The target is a PH domain-containing protein from Tenacibaculum, and the sequence used may be one domain of it.

Target sequence: MELNIYNDTENKVIQIRSFKELDMWISHINYITNECDVLAKISSNLIKNRNLRDSLLLMILKNSEILTKLYKVRNETENLNECDDVACNSFYLDEHESTRLLYLKHIETYRVLKQKVLLCLLKK

Starting design, a minibinder: MSKIIKKLKKIAKILKEKKIKNNSPFAKALKKEIKKQIKALKKSNDPTAKEIMKVLKIILKVLEDN

Predicted complex (target, then binder):
């Protein structure tokens, strides 16, 4: 019983930290989805570059995929507080880290695309 | 989640209005991404996942009809 209470406290702290980071990533993906919409309009109407617009529309689909994964991992993280050993904790921490790397790679891909749009605007 | 669904519906409208050709490199990339996402979403019981999958199927149909 006391081991379960001790594990519950540690697991709850890990869970809270995980939720806060996942919620921050979700908020960021929603933000860049709105940016993709605006950048696509700029690419079409001001730059008149169809390929840039198309790339931004594809990015919105990729944002949808990342959001689905982030919500899935967030739902799975609710089970972390029921872990009773290190292997269980490690499973959720490893999944969270894998998700972080996926998110960071996606953001870098978006940043490169955004920079391309902004550089095209500067050439105008 | 409702914001992304709205943006996905907008994409379907744009593809239809701009008559994006089904065999273009962009259409091929979009279909590949859509099919990948639908496969993953079939594993979910979440109502939001079902709504996203419905919109993705609409986009796929618009591309195939063009």
């Amino acid at each position: 019983m006391e081991l379960n209470i001790y594990n519950d406290t540690e697991n709850k702290v890990i869970q809270i930290r995980s939720f806060k980071e996942l919620d921050m990533w979700i908020s960021h993906i929603n933000y860049i989805t709105n940016e993709c919409d605006v950048l696509a309009k700029i690419s079409s109407n001001l730059i008149k570059n169809r390929n840039l617009r198309d790339s931004l529309l594809l990015m919105i689909l990729k944002n949808s995929e990342i959001l689905t994964k982030l919500y899935k991992v967030r739902n799975e993280t609710e089970n972390l507080n029921e872990c009773d050993d290190v292997a269980c904790n490690s499973f959720y921490l490893d999944e969270h880290e894998s998700t972080r790397l996926l998110y960071l790679k996606h953001i870098e891909t978006y940043r490169v695309l955004k920079q391309k749009v902004l550089l095209c605007l500067l050439k105008k | 989640m409702s914001k992304i669904i709205k943006k996905l519906k907008k994409i379907a409208k744009i593809l239809k209005e701009k008559k994006i050709k089904n065999n273009s490199p962009f259409a091929k990339a979009l279909k590949k991404e859509i099919k990948k996402q639908i496969k993953a979403l079939k594993k979910s019981n979440d109502p939001t996942a079902k709504e996203i999958m419905k919109v993705l199927k609409i986009i796929l149909k618009v591309l195939e009809d063009n």

All structures and effects described here were computed from models and interface scores; none was measured by experiment.

The first trial makes two mutations in the binder: lysine 19 to glycine and glutamine 37 to asparagine. Lys19 lies in a loop and has no steady contact with the target. Gln37, on the second helix, hydrogen-bonds to the backbone of target Leu61 and packs against target Glu65. Predicted affinity is much lower, and the baseline stays as it was. The model no longer places the binder on the target with confidence, so there are no new contacts to read. Glycine makes a chain more flexible, which may contribute, but the pair cannot be untangled here.

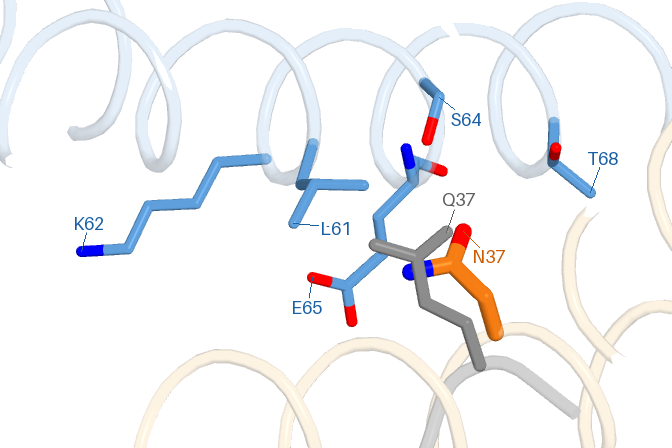
Binder glutamine 37 to asparagine, with the old side chain in gray, the new one in orange and target residues Leu61, Lys62, Ser64, Glu65 and Thr68 in blue. Throughout, dashed lines are the polar contacts of just the one model drawn; the text goes by what most predictions agree on, which may be fewer bonds.

The next trial makes only one of those changes, glutamine 37 to asparagine, on the same baseline. The residue being replaced is the one that reaches the Leu61 backbone and rests on Glu65. Computed binding goes down sharply, so the mutation is not kept. No reliable placement emerges for Asn37. Asparagine keeps the amide group and is only slightly shorter, so simple chemistry does not account for so large a drop.

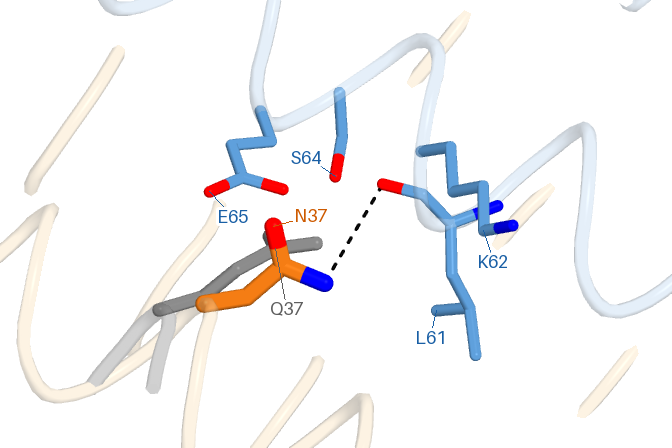
Binder glutamine 37 to asparagine beside target residues Leu61, Lys62, Ser64 and Glu65.

Two positions on the first helix change together in the third trial: isoleucine 4 to leucine and lysine 10 to serine. Ile4 packs against target Thr33, Ser64 and Leu67. Lys10 forms a salt bridge with target Asp37, although it also sits near the like-charged Lys41 of the target. The combination is predicted to be strongly deleterious, and the baseline is unchanged. With no dependable pose, the new contacts are unknown. Serine has no charge to pair with Asp37, which probably hurts, but the trial does not separate that loss from the change at position 4.

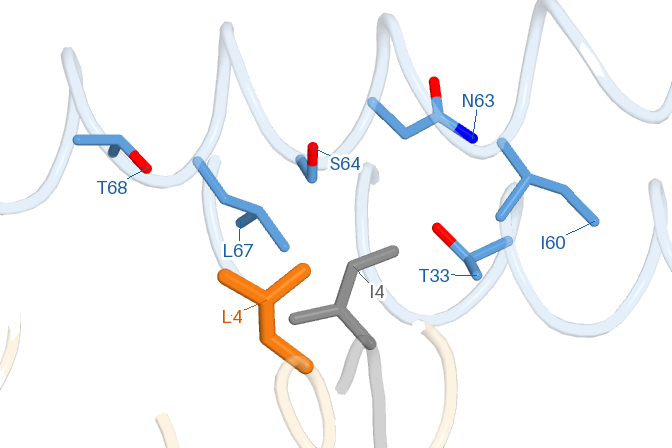
Binder isoleucine 4 to leucine near target residues Thr33, Ile60, Asn63, Ser64, Leu67 and Thr68.

Leucine 8 to isoleucine, on the first helix, is then paired with glutamate 33 to phenylalanine, on the second. Leu8 packs against target Leu61 and Ser64. Glu33 lies against target Leu58 and Leu61, with its negative charge close to that of target Glu65. Predicted binding is greatly reduced, and neither mutation is carried forward. The modelled complex is too uncertain to show where either new side chain goes. Phenylalanine removes the like charge near Glu65, yet that relief evidently does not rescue the pair.

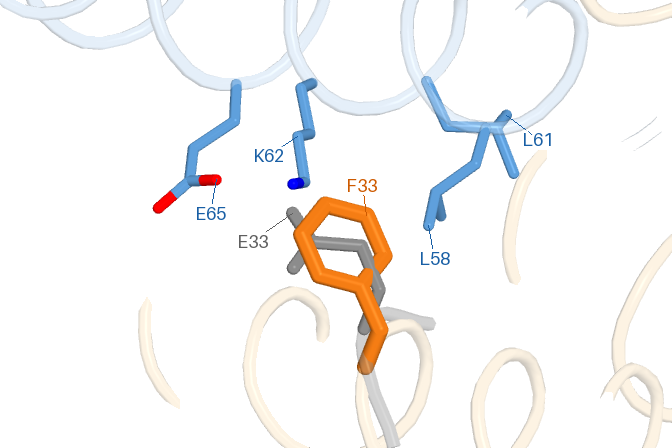
Binder glutamate 33 to phenylalanine, with target residues Leu58, Leu61, Lys62 and Glu65.

The fifth trial combines phenylalanine 26 to asparagine with glutamate 33 to leucine, both on the second helix. Phe26 packs its ring against target Asp54 and Leu57, while Glu33 has the contacts just described. Predicted affinity falls by a large margin, leaving the baseline in place. Neither replacement has a trustworthy position in the model. Asparagine is smaller and more polar than phenylalanine, so it is probably a poorer partner for Leu57, though the share owed to each mutation remains unknown.

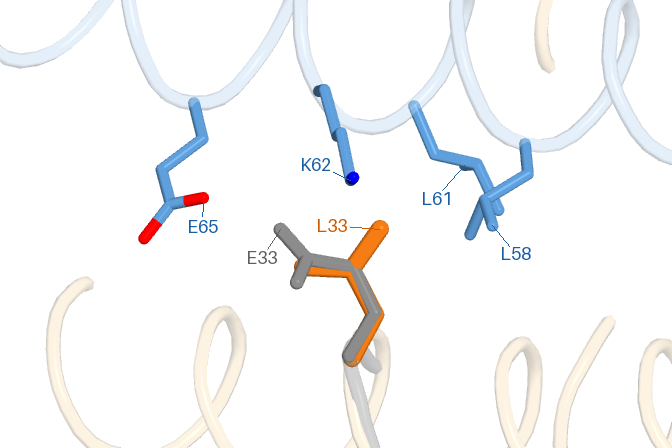
Binder glutamate 33 to leucine and the nearby target residues Leu58, Leu61, Lys62 and Glu65.

Next comes a single mutation on the second helix, lysine 36 to leucine. Lys36 forms a salt bridge with target Glu65. The mutation is predicted to be highly deleterious and is dropped. No well-defined complex is left in which to examine Leu36. The likely reason is charge: leucine cannot offer Glu65 a positive partner.

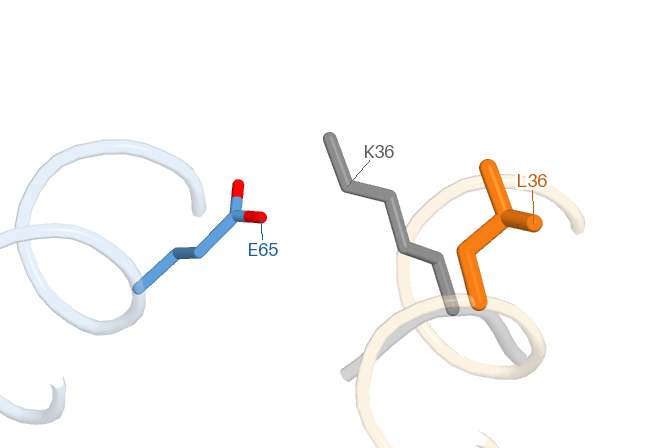
Binder lysine 36 to leucine facing target residue Glu65.

The third helix is the site of the following trial, isoleucine 52 to tryptophan. Ile52 sits at the edge of the interface, only grazing target Ser64 and Thr68. Computed binding drops steeply, and the isoleucine stays. The model gives no secure view of how Trp52 would meet the target. Tryptophan is far bulkier than isoleucine, so crowding is a reasonable suspicion, but no contact confirms it.

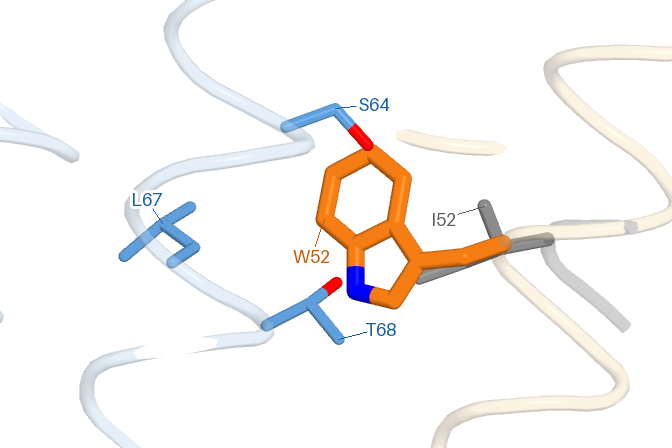
Binder isoleucine 52 to tryptophan, with the variant laid onto the earlier design's pose and target residues Ser64, Leu67 and Thr68 shown.

In the eighth trial, methionine 1 to tryptophan accompanies lysine 10 to tyrosine. Met1, in the loop ahead of the first helix, packs against target Leu67 and Tyr71. Lys10 is the salt-bridge partner of target Asp37. Predicted binding is much weaker with the two together, so the baseline holds. The binder's placement becomes unreliable, hiding any new contacts. Tyrosine is normally uncharged and cannot replace the salt bridge to Asp37, a plausible part of the cost, but the tryptophan may matter too.

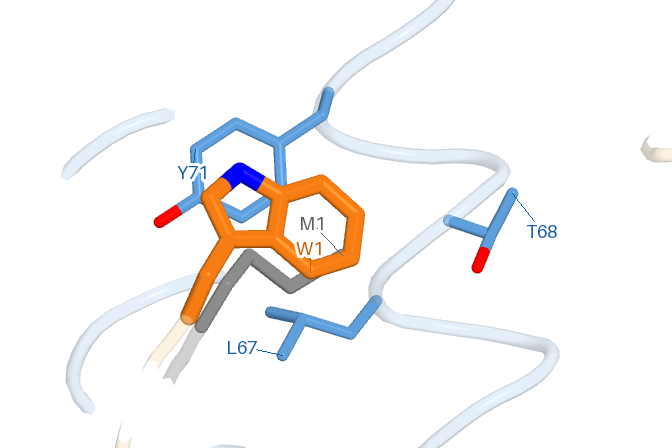
Binder methionine 1 to tryptophan near target residues Leu67, Thr68 and Tyr71.

Lysine 18 to proline is the only mutation in the next trial. Lys18 is on the first helix, where its positive charge lies close to that of target Arg53. The change is predicted to be severely deleterious and is not adopted. The model cannot settle on a binding pose. Proline removes the unfavorable charge but fits poorly within a helix, so damage to the binder's own fold may well outweigh any relief.

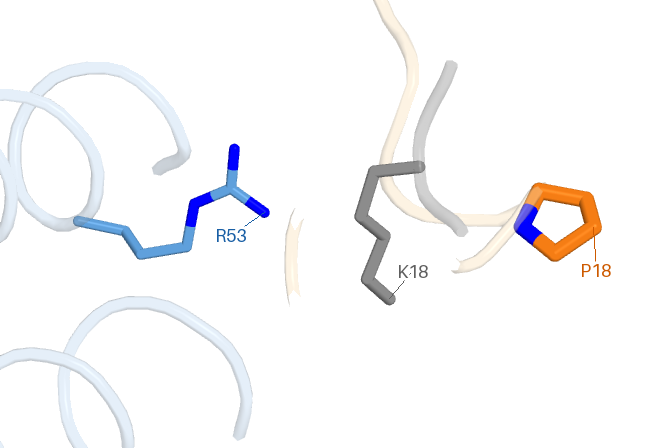
Binder lysine 18 to proline beside target residue Arg53.

The tenth trial changes glutamate 33 to tyrosine and nothing else. Glu33 still packs against target Leu58 and Leu61, near the negative charge of Glu65. Predicted affinity is far lower, and the glutamate is retained. Tyr33 has no contacts that can be read with confidence. Removing the negative charge is therefore not enough to help here, and the available contacts do not show why the loss is so large.

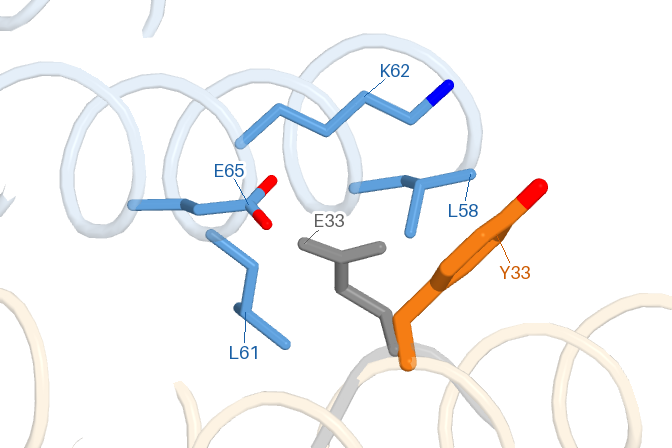
Binder glutamate 33 to tyrosine, with the variant laid onto the earlier design's pose and target residues Leu58, Leu61, Lys62 and Glu65 shown.

Methionine 1 to phenylalanine follows, again as a single mutation. The methionine packs against target Leu67 and Tyr71. Predicted binding is reduced, though less drastically than in the trials before it, and the baseline does not change. This time the pose is clear: Phe1 keeps both contacts and adds Thr68. The contact list therefore does not explain the loss; perhaps the stiffer aromatic ring settles less easily here than methionine's flexible chain.

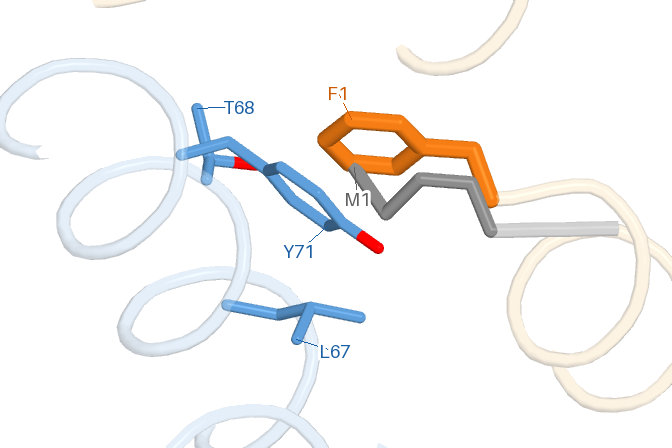
Binder methionine 1 to phenylalanine against target residues Leu67, Thr68 and Tyr71.

The twelfth trial joins leucine 8 to isoleucine with isoleucine 20 to valine. Leu8 packs against target Leu61 and Ser64; Ile20, in a loop, only brushes target Arg50 and Arg53. Predicted binding is improved, and both mutations enter the baseline. Ile8 keeps the contacts of the leucine, while Val20 has no steady contact. Elsewhere, binder Lys7 no longer packs against target Asp37. None of this explains the gain, and it cannot be assigned to either mutation alone.

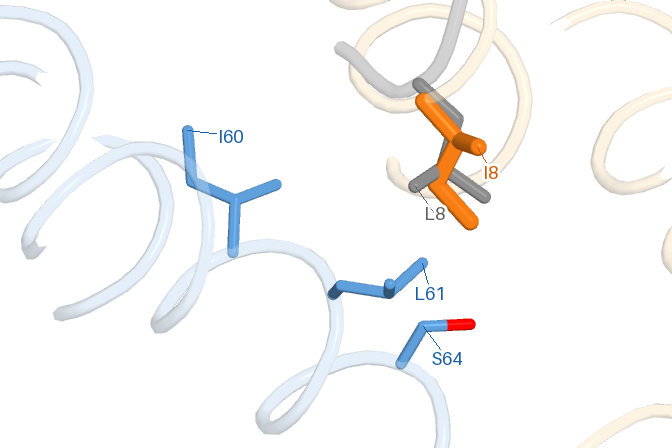
Binder leucine 8 to isoleucine near target residues Ile60, Leu61 and Ser64.

On this new baseline, lysine 18 is mutated to glutamate. The lysine sits on the first helix with its positive charge close to target Arg53. Predicted affinity is much higher, and the glutamate is carried forward. Glu18 now forms salt bridges with target Arg50 and Arg53. The likely reason is direct: a negative side chain replaces a positive one beside two positively charged arginines.

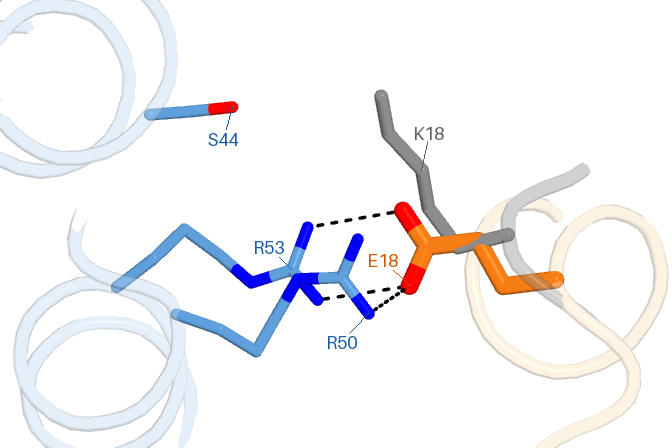
Binder lysine 18 to glutamate with target residues Ser44, Arg50 and Arg53.

The next mutation is isoleucine 4 to methionine. In the current baseline, Ile4 packs against target Thr33, Asn63, Ser64 and Leu67. Computed binding is essentially unchanged, so the isoleucine remains. Met4 keeps all four contacts. Around it, binder Lys7 gains a hydrogen bond to target Asn34 and packs against Asp37, while binder Leu30 loses its packing on Leu61. Both side chains are hydrophobic and similar in size, which probably explains the even result.

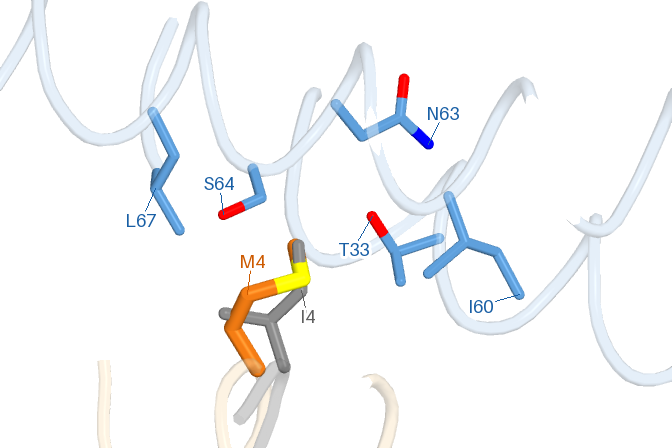
Binder isoleucine 4 to methionine among target residues Thr33, Ile60, Asn63, Ser64 and Leu67.

Phenylalanine 26 to histidine is tested alone in the fifteenth trial. Phe26 packs against target Asp54 and Leu57. The mutation is predicted to be strongly deleterious, and the phenylalanine stays. His26 turns to different neighbors, packing against Asn51 and Ser55 and hydrogen-bonding to Ser55. Binder Ile14 loses its contact with Leu57, and Leu30 trades Leu61 for Leu57. Histidine is more polar than phenylalanine, so the new hydrogen bond probably fails to repay the lost hydrophobic packing.

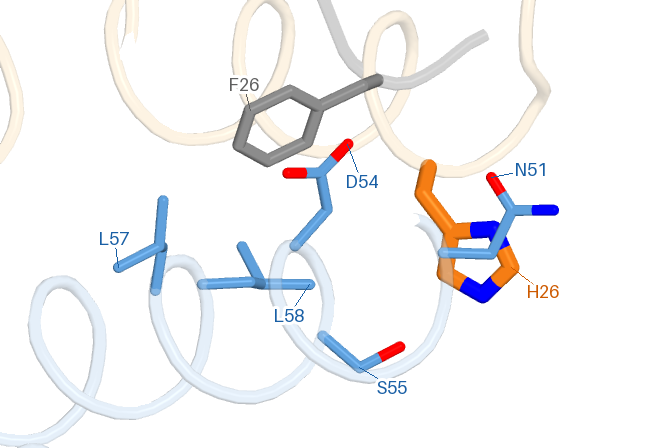
Binder phenylalanine 26 to histidine with target residues Asn51, Asp54, Ser55, Leu57 and Leu58.

Isoleucine 4 to methionine then returns alongside glutamine 37 to asparagine. Ile4 has the four contacts given above, and Gln37 holds the Leu61 backbone while packing against Glu65. The pair is predicted to be neutral, and the baseline is kept. Met4 loses Leu67. Asn37 keeps its earlier contacts and adds hydrogen bonds to Ser64 and the backbone of Glu65. Lys7 and Ala29 of the binder gain contacts, whereas Ile34 loses Leu61 and Lys36 loses its salt bridge with Glu65. These gains and losses may roughly cancel.

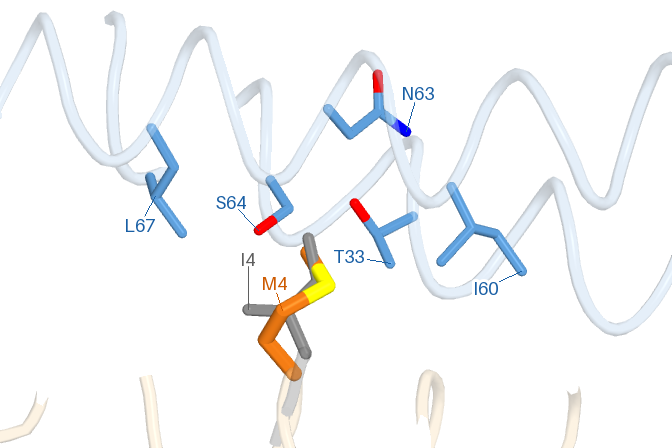
Binder isoleucine 4 to methionine, from the paired trial, with target residues Thr33, Ile60, Asn63, Ser64 and Leu67.

The last trial makes glutamine 37 to asparagine alone on the same baseline, replacing the side chain that bonds to the Leu61 backbone. Predicted affinity shows no meaningful change, and the glutamine is retained. Asn37 makes the same hydrogen bonds as in the paired trial and still packs against Glu65. Binder Lys36 now packs against Glu65 without a salt bridge, and Ile34 again loses Leu61. The shared amide group probably lets asparagine stand in for glutamine here. The same mutation was very costly on the starting design, so its effect depends on the rest of the binder.

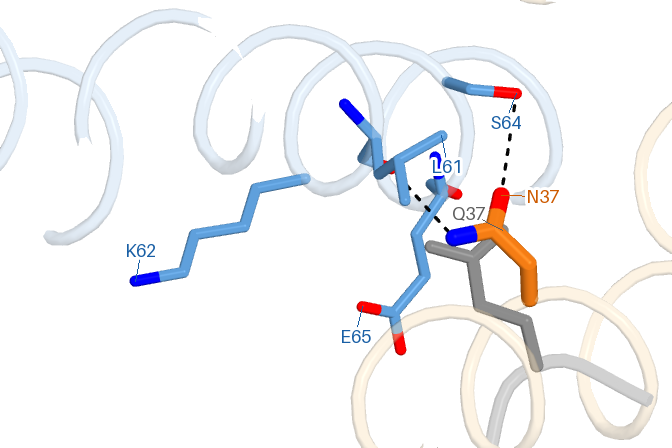
Binder glutamine 37 to asparagine, made alone on the later baseline, with target residues Leu61, Lys62, Ser64 and Glu65.

The overall best is the baseline reached with the mutation to Glu18. It differs from the start by Ile8, Glu18 and Val20, and its predicted affinity is much higher.

Final design: MSKIIKKIKKIAKILKEEKVKNNSPFAKALKKEIKKQIKALKKSNDPTAKEIMKVLKIILKVLEDN

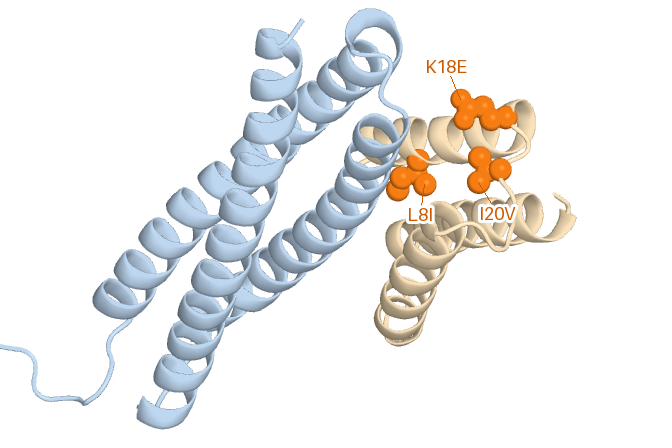
The whole final complex, with the target in pale blue, the binder in pale orange and the side chains that differ from the start as orange spheres.

For this target, the predictions favor a binder whose first two helices cover a hydrophobic strip and match the charges around it. Positions 4, 8, 11 and 14 supply hydrophobic side chains to the first helix's share of the interface, with target Leu57, Ile60, Leu61 and Leu67 among their partners. Isoleucine and methionine are predicted to serve about equally at position 4; leucine there was seen only with a second mutation. Isoleucine is acceptable at position 8 in the improved design, but its own contribution is unresolved.

The clearest lesson is at position 18, where a negative side chain suits target Arg50 and Arg53, and proline is best avoided. A positive residue at position 36 is favored near Glu65, even though its salt bridge does not appear in every tolerated variant. Lysine at position 10 suits Asp37, but its replacements were never tested alone.

On the second helix, position 26 favors phenylalanine over the more polar histidine. Glutamate is the safer choice at position 33: tyrosine alone is predicted to be harmful, while phenylalanine and leucine failed only in combinations. Position 37 needs an amide side chain that can reach the Leu61 backbone, with glutamine safer because asparagine is tolerated only in the later design. At the edges, the predictions favor methionine over phenylalanine at position 1 and advise against tryptophan at position 52.